User: What is the target, and where does the nanobody sit on it?

Target: MVEVISKPLNLEKIVTTIKQTGIPCFDMSIGRDEVYENKTFFIYIDDGELMPSLHANQYHKRFTLMFITRENSLFNELELIENLKLCRLIFDSSEVENGQLVNTEEKAIVRTYYFHQLIKIER

Starting nanobody: QVQLQESGGGLVQAGGSLRLSCAASGRSFRYLEFGWYRQAPGKEREFVATIDNSGSTDYADSVKGRFTISRDNAKNTVYLQMNSLKPEDTAVYYCAAKIGVGGVIKFLGNNFKYWGQGTQVTVSS

The two are predicted to dock like this:
Amino acid sequence: MVEVISKPLNLEKIVTTIKQTGIPCFDMSIGRDEVYENKTFFIYIDDGELMPSLHANQYHKRFTLMFITRENSLFNELELIENLKLCRLIFDSSEVENGQLVNTEEKAIVRTYYFHQLIKIER
Amino acid sequence: QVQLQESGGGLVQAGGSLRLSCAASGRSFRYLEFGWYRQAPGKEREFVATIDNSGSTDYADSVKGRFTISRDNAKNTVYLQMNSLKPEDTAVYYCAAKIGVGGVIKFLGNNFKYWGQGTQVTVSS
């Protein structure tokens, strides 16, 4: 019989932490109006893949955060990464992609930050 | 986080039609952008079609007018309708996905994160 013994993520605290950047934060249900109204925003995805760990009684669960800006905005990414560590999210890597608002010439930058949560089990 | 499974491939005579399906599992289907890619033996994987989460589509020149990509958010499935098939369409066809942004941000690269296992399409002359 396998039991998960680690605490679940506190999504409210995570979103509050992200909003301390002064940047609006949405889940995957973000719609057209929010994208048009906000030139800079975050999207979080808490629907992450389970991955093995080197430790026999631990797994990793993916958490993904996307930063999207159509105005070349920046935020203090190291500060956010450290603050999310206090929410039990461990930073893995990031990447950047170019985007464009459809039917326009308006460019966007998409920065994606990959984190994991430790999932501890007991057999 | 997103698993993709293609089906509907097979052997078909030139001029015939096939419909490929890509079943996606995961609760984020309607927020995904999807694409179809294909790879013939000894060739690099090539772009065929994309559909974003608003339903806007794009196609490779070699398939325009013959292929149609579509999506059914209720069934978590993406389709590729292939008409007027030619022997040069013979390939393994792959479904691919990535996160879309409200249907209004188009990613300029082909950096898809999730890939299916592929389904073989063979067009005989």
């Amino acid at each position: 019989m396998v039991e998960v013994i680690s605490k679940p993520l506190n999504l409210e605290k995570i979103v509050t932490t992200i909003k301390q950047t002064g940047i609006p934060c949405f889940d995957m249900s973000i719609g057209r109006d929010e994208v048009y109204e906000n030139k800079t925003f975050f999207i979080y995805i808490d629907d992450g893949e389970l991955m093995p760990s080197l430790h026999a009684n631990q797994y990793h669960k993916r958490f993904t955060l996307m930063f999207i800006t159509r105005e070349n905005s920046l935020f203090n990414e190291l500060e956010l990464i450290e603050n999310l560590k206090l929410c039990r999210l461990i930073f893995d890597s990031s990447e950047v992609e170019n985007g464009q608002l459809v039917n326009t010439e308006e460019k966007a930058i998409v920065r994606t930050y990959y984190f994991h949560q430790l999932i501890k089990i007991e057999r | 986080q997103v698993q993709l499974q293609e089906s509907g491939g097979g052997l078909v005579q030139a001029g015939g039609s096939l419909r490929l399906s890509c079943a996606a599992s995961g609760r984020s289907f309607r927020y995904l952008e999807f694409g179809w890619y294909r790879q013939a033996p000894g060739k690099e994987r090539e772009f065929v079609a994309t559909i974003d989460n608003s339903g806007s589509t794009d196609y490779a020149d070699s398939v325009k007018g013959r292929f149609t990509i579509s999506r059914d958010n209720a069934k978590n499935t993406v389709y590729l309708q292939m008409n007027s098939l030619k022997p040069e369409d013979t390939a393994v066809y792959y479904c691919a996905a990535k996160i879309g942004v409200g249907g209004v941000i188009k990613f300029l690269g082909n950096n898809f994160k999730y890939w299916g296992q592929g389904t073989q399409v063979t067009v005989s002359s």

Reply: The target is a minor capsid protein, or possibly one domain of it. The site consists mostly of beta strands. The binder's CDR3 loop forms backbone hydrogen bonds with target Asn98, Gln100 and Val102 and covers nearby hydrophobic residues, while CDR1 reaches target Met28. Numbering is sequential along each chain. All structures and shifts in binding described here are computed, and none has been checked by experiment.

User: The first round makes Phe107Tyr and Lys113Arg in CDR3. What happens?

Reply: Phe107 rests on target Val110, and Lys113 forms a salt bridge with target Glu95. Together the changes are expected to enhance affinity, giving a new working design. Both contacts persist, while Tyr107 adds target Glu97 and Arg113 adds target Tyr114, despite lying near the target's positive Arg62. Either added contact could contribute.

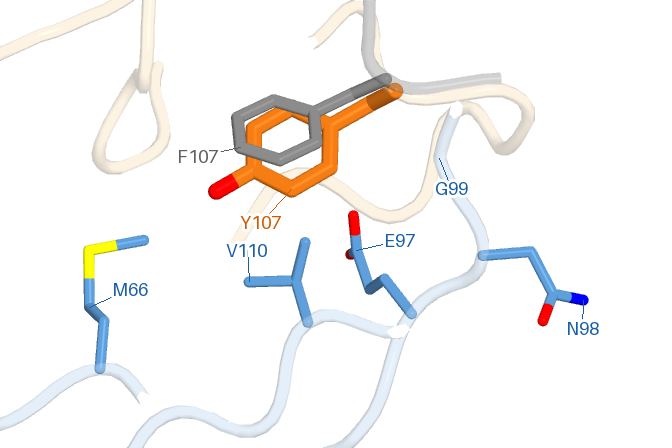
Phe107Tyr, old side chain gray and new orange, with target Glu97 and Val110 in blue. Throughout, dashed lines are the polar contacts of just the one model drawn; the text goes by what most predictions agree on, which may be fewer bonds.

User: What about Tyr107Asn?

Reply: Tyr107 lies against target Glu97 and Val110. This change is expected to reduce affinity sharply, so tyrosine stays. Asparagine hydrogen-bonds to Glu97 but loses Val110, suggesting that one polar bond cannot replace the ring's broad surface.

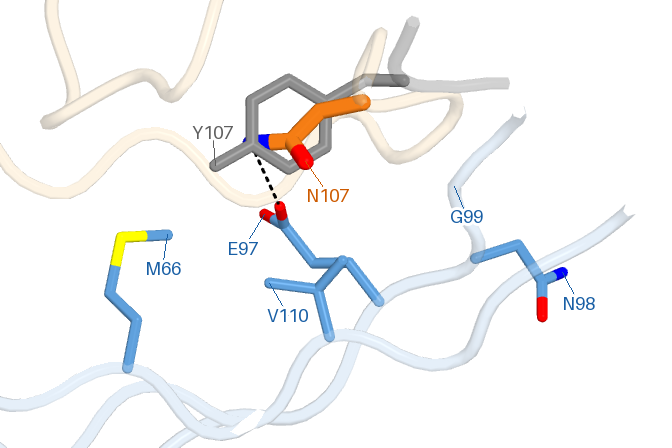
Tyr107Asn beside target Glu97 and Val110.

User: And Tyr31Phe with Arg113Gln?

Reply: Tyr31, in CDR1, touches target Met28 and Ile45; Arg113 meets target Glu95 and Tyr114. Reduced affinity is expected, and neither change is kept. Phe31 retains its partners and adds target Asp47. Gln113 hydrogen-bonds to Glu95 but gives up the salt bridge and Tyr114, plausibly the costlier part of the pair.

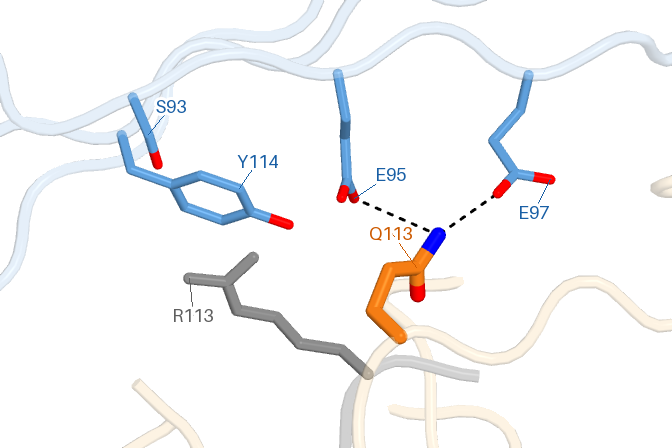
Arg113Gln with target Glu95 and Tyr114.

User: How do Tyr31Met and Val104Gly fare?

Reply: Tyr31 covers target Met28 and Ile45, while Val104, in CDR3, touches target Arg32 and Val35. Predicted affinity hardly moves, and the working design stands. Met31 keeps only Met28, and Gly104 only its backbone bond to target Val102. Neighbors may compensate, since binder Ile105 now reaches Val35.

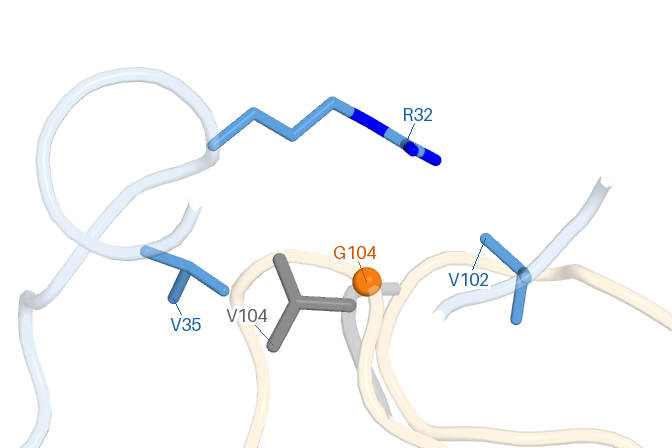
Val104Gly near target Arg32, Val35 and Val102.

User: What comes of Arg30Lys with Val101Trp?

Reply: Arg30, in CDR1, has no stable partner; Val101, in CDR3, sits on target Met66 and Ile68. The pair is expected to reduce affinity greatly and is dropped. No reliable binding arrangement emerges, so the new contacts are unknown. Tryptophan may simply be too bulky here.

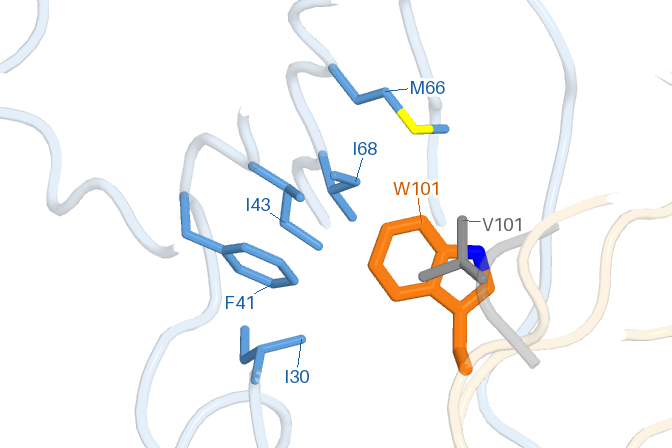
Val101Trp with target Met66 and Ile68.

User: And Val101Leu alone?

Reply: This replaces the same valine on target Met66 and Ile68. It is expected to enhance affinity and joins the working design. Leucine touches target Met66 and Val110, and its extra carbon probably fills this hydrophobic patch better.

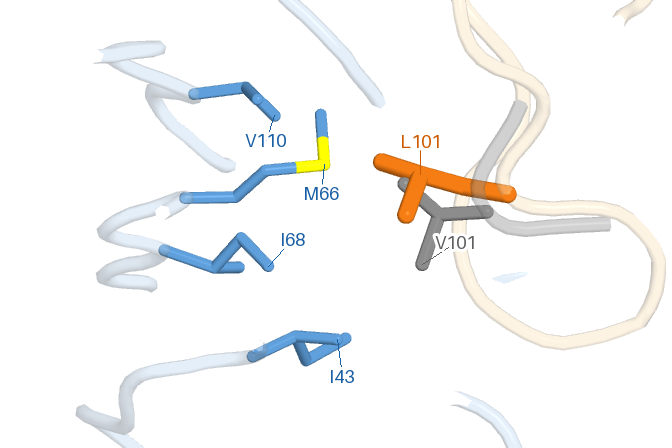
Val101Leu among target Met66, Ile68 and Val110.

User: What do Ile105Gln and Gly109His do in CDR3?

Reply: Ile105 contacts target Ile68, Gly99, Gln100 and Leu101, while Gly109 grazes target Glu97 and Asn98. A large reduction in affinity is expected, so both are discarded. The binder shifts: Gln105 only brushes target Val102, while His109 touches it and makes a backbone bond to Gln100. Losing a hydrophobic anchor, a flexible glycine or both may unseat the loop.

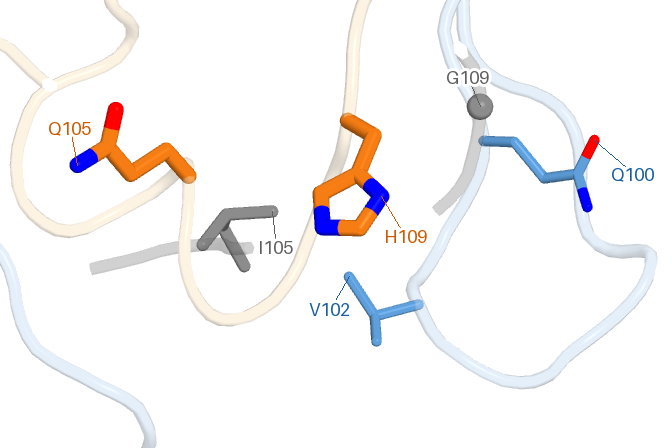
Ile105Gln and Gly109His near target Gln100 and Val102, with the old binder overlaid on the new pose.

User: What about Ser28Thr and Arg30Gly in CDR1?

Reply: Ser28 skims target Glu49, and Arg30 holds nothing steadily. These changes are expected to reduce affinity and are left behind. Thr28 meets target Met28, Gly30 has no partner, and the binder moves. Its Leu101 trades target Met66 and Val110 for Ile68, which may explain the loss.

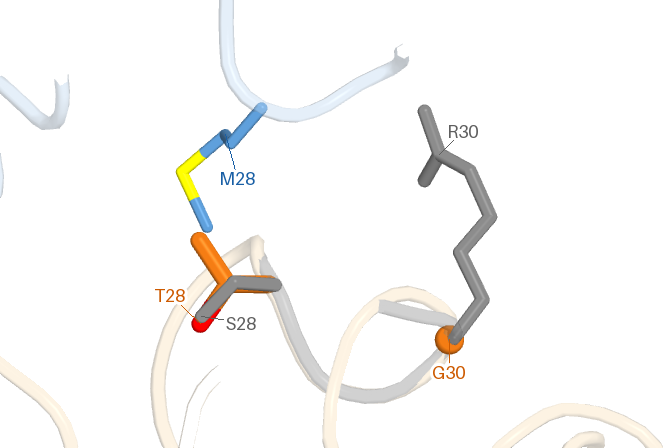
Ser28Thr and Arg30Gly near target Met28, with the old binder overlaid on the new pose.

User: The next round pairs Ile105Leu with Tyr107Leu. What follows?

Reply: Ile105 spans target Ile68 and Gly99 through Leu101; Tyr107 covers target Glu97 and Val110. Expected affinity is much reduced, and neither change survives. The leucines keep those partners except Gly99, while binder Leu101 loses Val110. Such modest differences hardly explain the drop, though side-chain shape may matter.

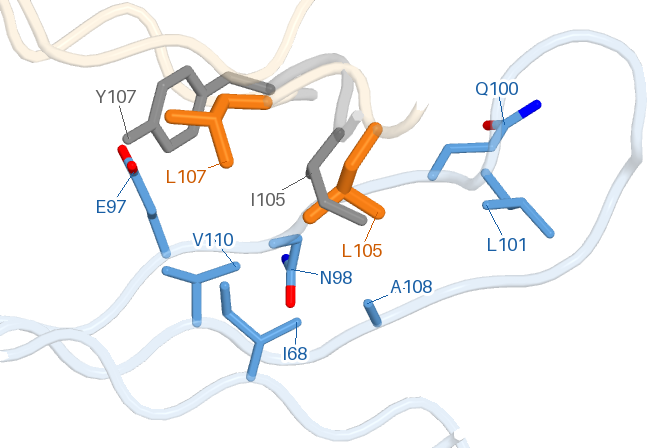
Ile105Leu and Tyr107Leu with target Ile68, Glu97 and Val110.

User: And Tyr31Asn?

Reply: The ring rests on target Met28 and Ile45. Affinity is expected to stay about level, so tyrosine remains. Asn31 merely grazes Met28, suggesting that the ring's contacts contribute little.

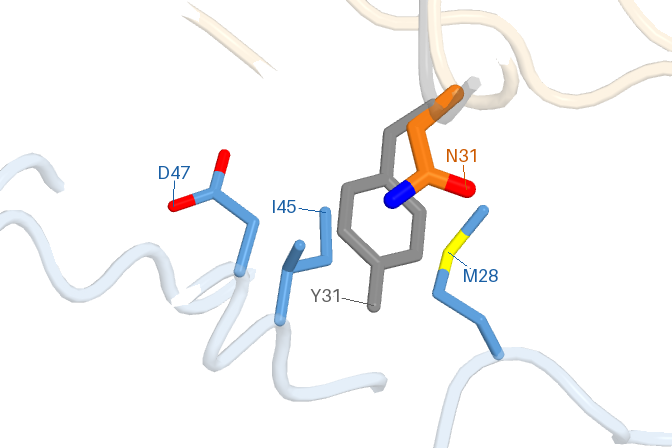
Tyr31Asn beside target Met28, Ile45 and Asp47.

User: How about Ser54Ala with Val104Ile?

Reply: Ser54, in CDR2, makes no lasting contact; Val104 touches target Val35 and bonds to the backbone of target Val102. Enhanced affinity is expected, and both enter the working design. Ala54 remains unengaged. Ile104 keeps valine's contacts and adds target Ile30, while binder Leu101 gains target Ile68. Fuller hydrophobic packing is a likely reason, though the changes are not separated.

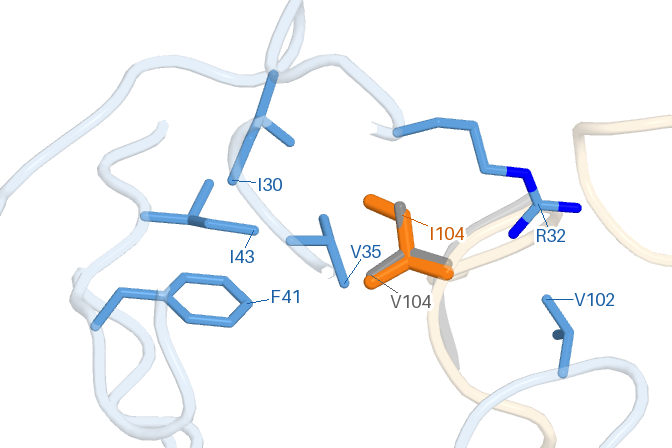
Val104Ile with target Ile30, Val35 and Val102.

User: What happens with Leu101Gly and Arg113Met?

Reply: Binder Leu101 covers target Met66, Ile68 and Val110; Arg113 engages target Glu95 and Tyr114. This pair is expected to reduce affinity steeply and is set aside. Gly101 has no stable contact, and Met113 keeps Tyr114 without the salt bridge. Both the vacated patch and the missing charge could hurt.

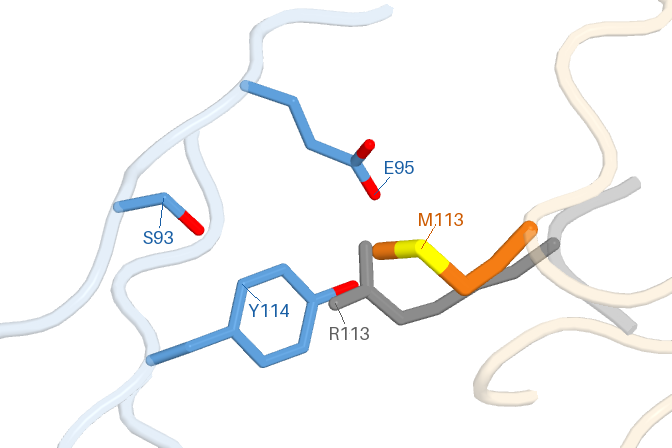
Arg113Met beside target Glu95 and Tyr114.

User: And Tyr31Gln with Ile99Phe?

Reply: Tyr31 touches target Met28 and Ile45; Ile99, in CDR3, touches target Ile45, Thr64 and Met66. The prediction is reduced affinity, so the working design holds. Gln31 only skims its partners, and Phe99 exchanges Met66 for target Tyr114. Since position 31 tolerates asparagine, a poorly fitting ring at 99 seems the likelier cause.

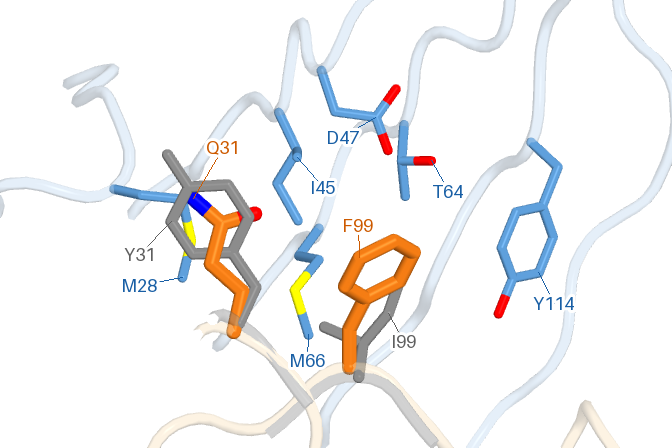
Ile99Phe and Tyr31Gln with target Met28, Ile45, Met66 and Tyr114.

User: What does Asp52Thr do?

Reply: Asp52, in CDR2, lacks a steady target partner. Essentially unchanged affinity is expected, and aspartate stays. Threonine finds no partner either, presumably why little changes.

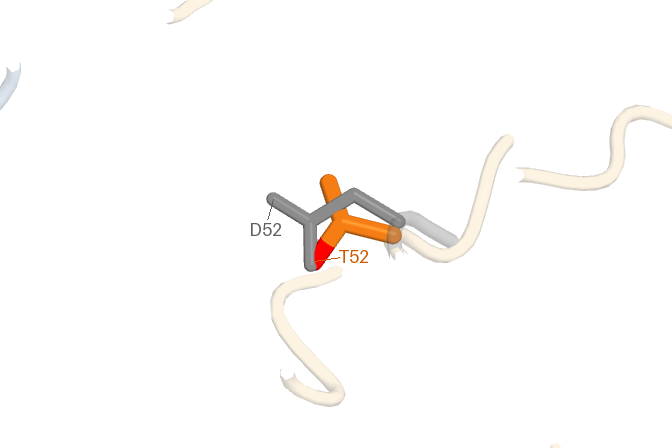
Asp52Thr, with no target residue close enough to draw.

User: What about Arg30Lys and Glu33Met?

Reply: Neither original CDR1 residue touches the target consistently. The pair is expected to enhance affinity and is carried forward. Lys30 and Met33 also lack stable contacts, so the interface offers no direct explanation.

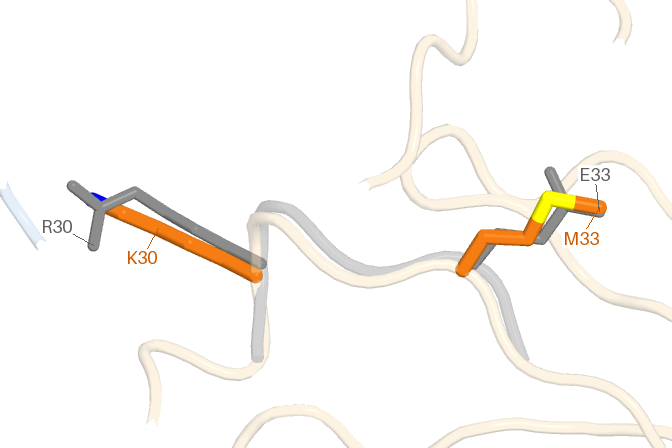
Arg30Lys and Glu33Met, with no target residue close enough to draw.

User: And Gly26Arg?

Reply: Gly26, in CDR1, lightly touches target Glu49. The change is expected to leave affinity much the same and is not adopted. Arg26 settles on no target residue, so its charge probably adds little.

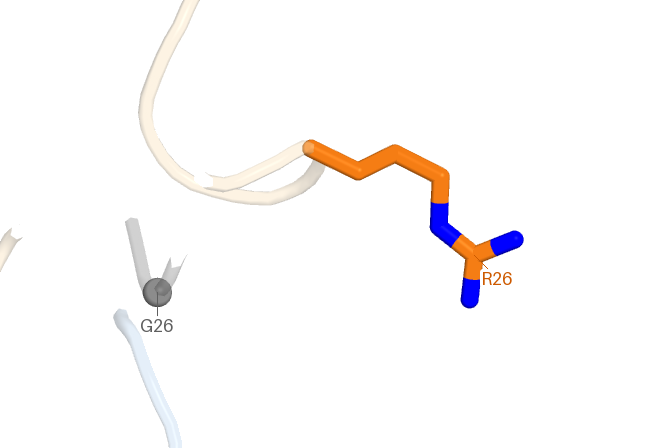
Gly26Arg, with the old binder overlaid on the new pose and no target residue near enough to draw.

User: Which design comes out best overall?

Reply: It carries Arg30Lys, Glu33Met, Ser54Ala, Val101Leu, Val104Ile, Phe107Tyr and Lys113Arg. Together these are expected to enhance affinity greatly over the start, with a confidently modelled interface.

Final nanobody: QVQLQESGGGLVQAGGSLRLSCAASGRSFKYLMFGWYRQAPGKEREFVATIDNAGSTDYADSVKGRFTISRDNAKNTVYLQMNSLKPEDTAVYYCAAKIGLGGIIKYLGNNFRYWGQGTQVTVSS

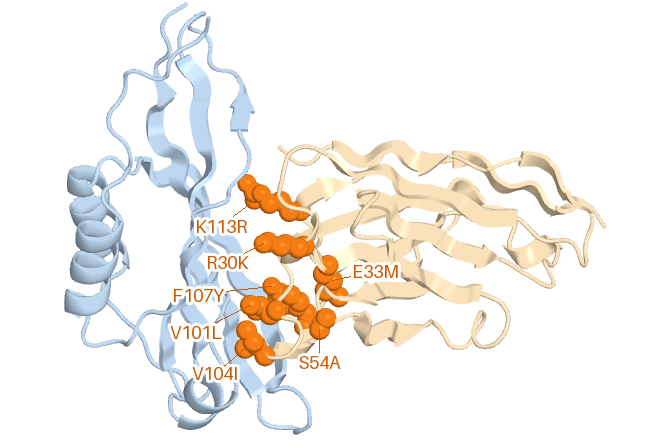
The final complex, target pale blue and binder pale orange, with side chains that differ from the start as orange spheres.

User: What does this target want from a binder?

Reply: The predictions favor an interface carried by CDR3, with the backbones of binder residues 104, 106 and 108 bonded to target Val102, Gln100 and Asn98. Around these bonds they favor branched hydrophobic side chains: Ile99 on target Ile45 and Met66, Leu101 on target Met66, Ile68 and Val110, Ile104 on target Ile30 and Val35, and Ile105 on target Ile68. They also favor tyrosine at 107 against target Glu97, and positively charged arginine at 113 beside target Glu95 and Tyr114. Binder position 31 is more forgiving.

They disfavor small, polar asparagine at 107. Judging from paired changes only, they also suggest avoiding tryptophan or glycine at 101, phenylalanine at 99, a neutral residue at 113, and replacing Ile105.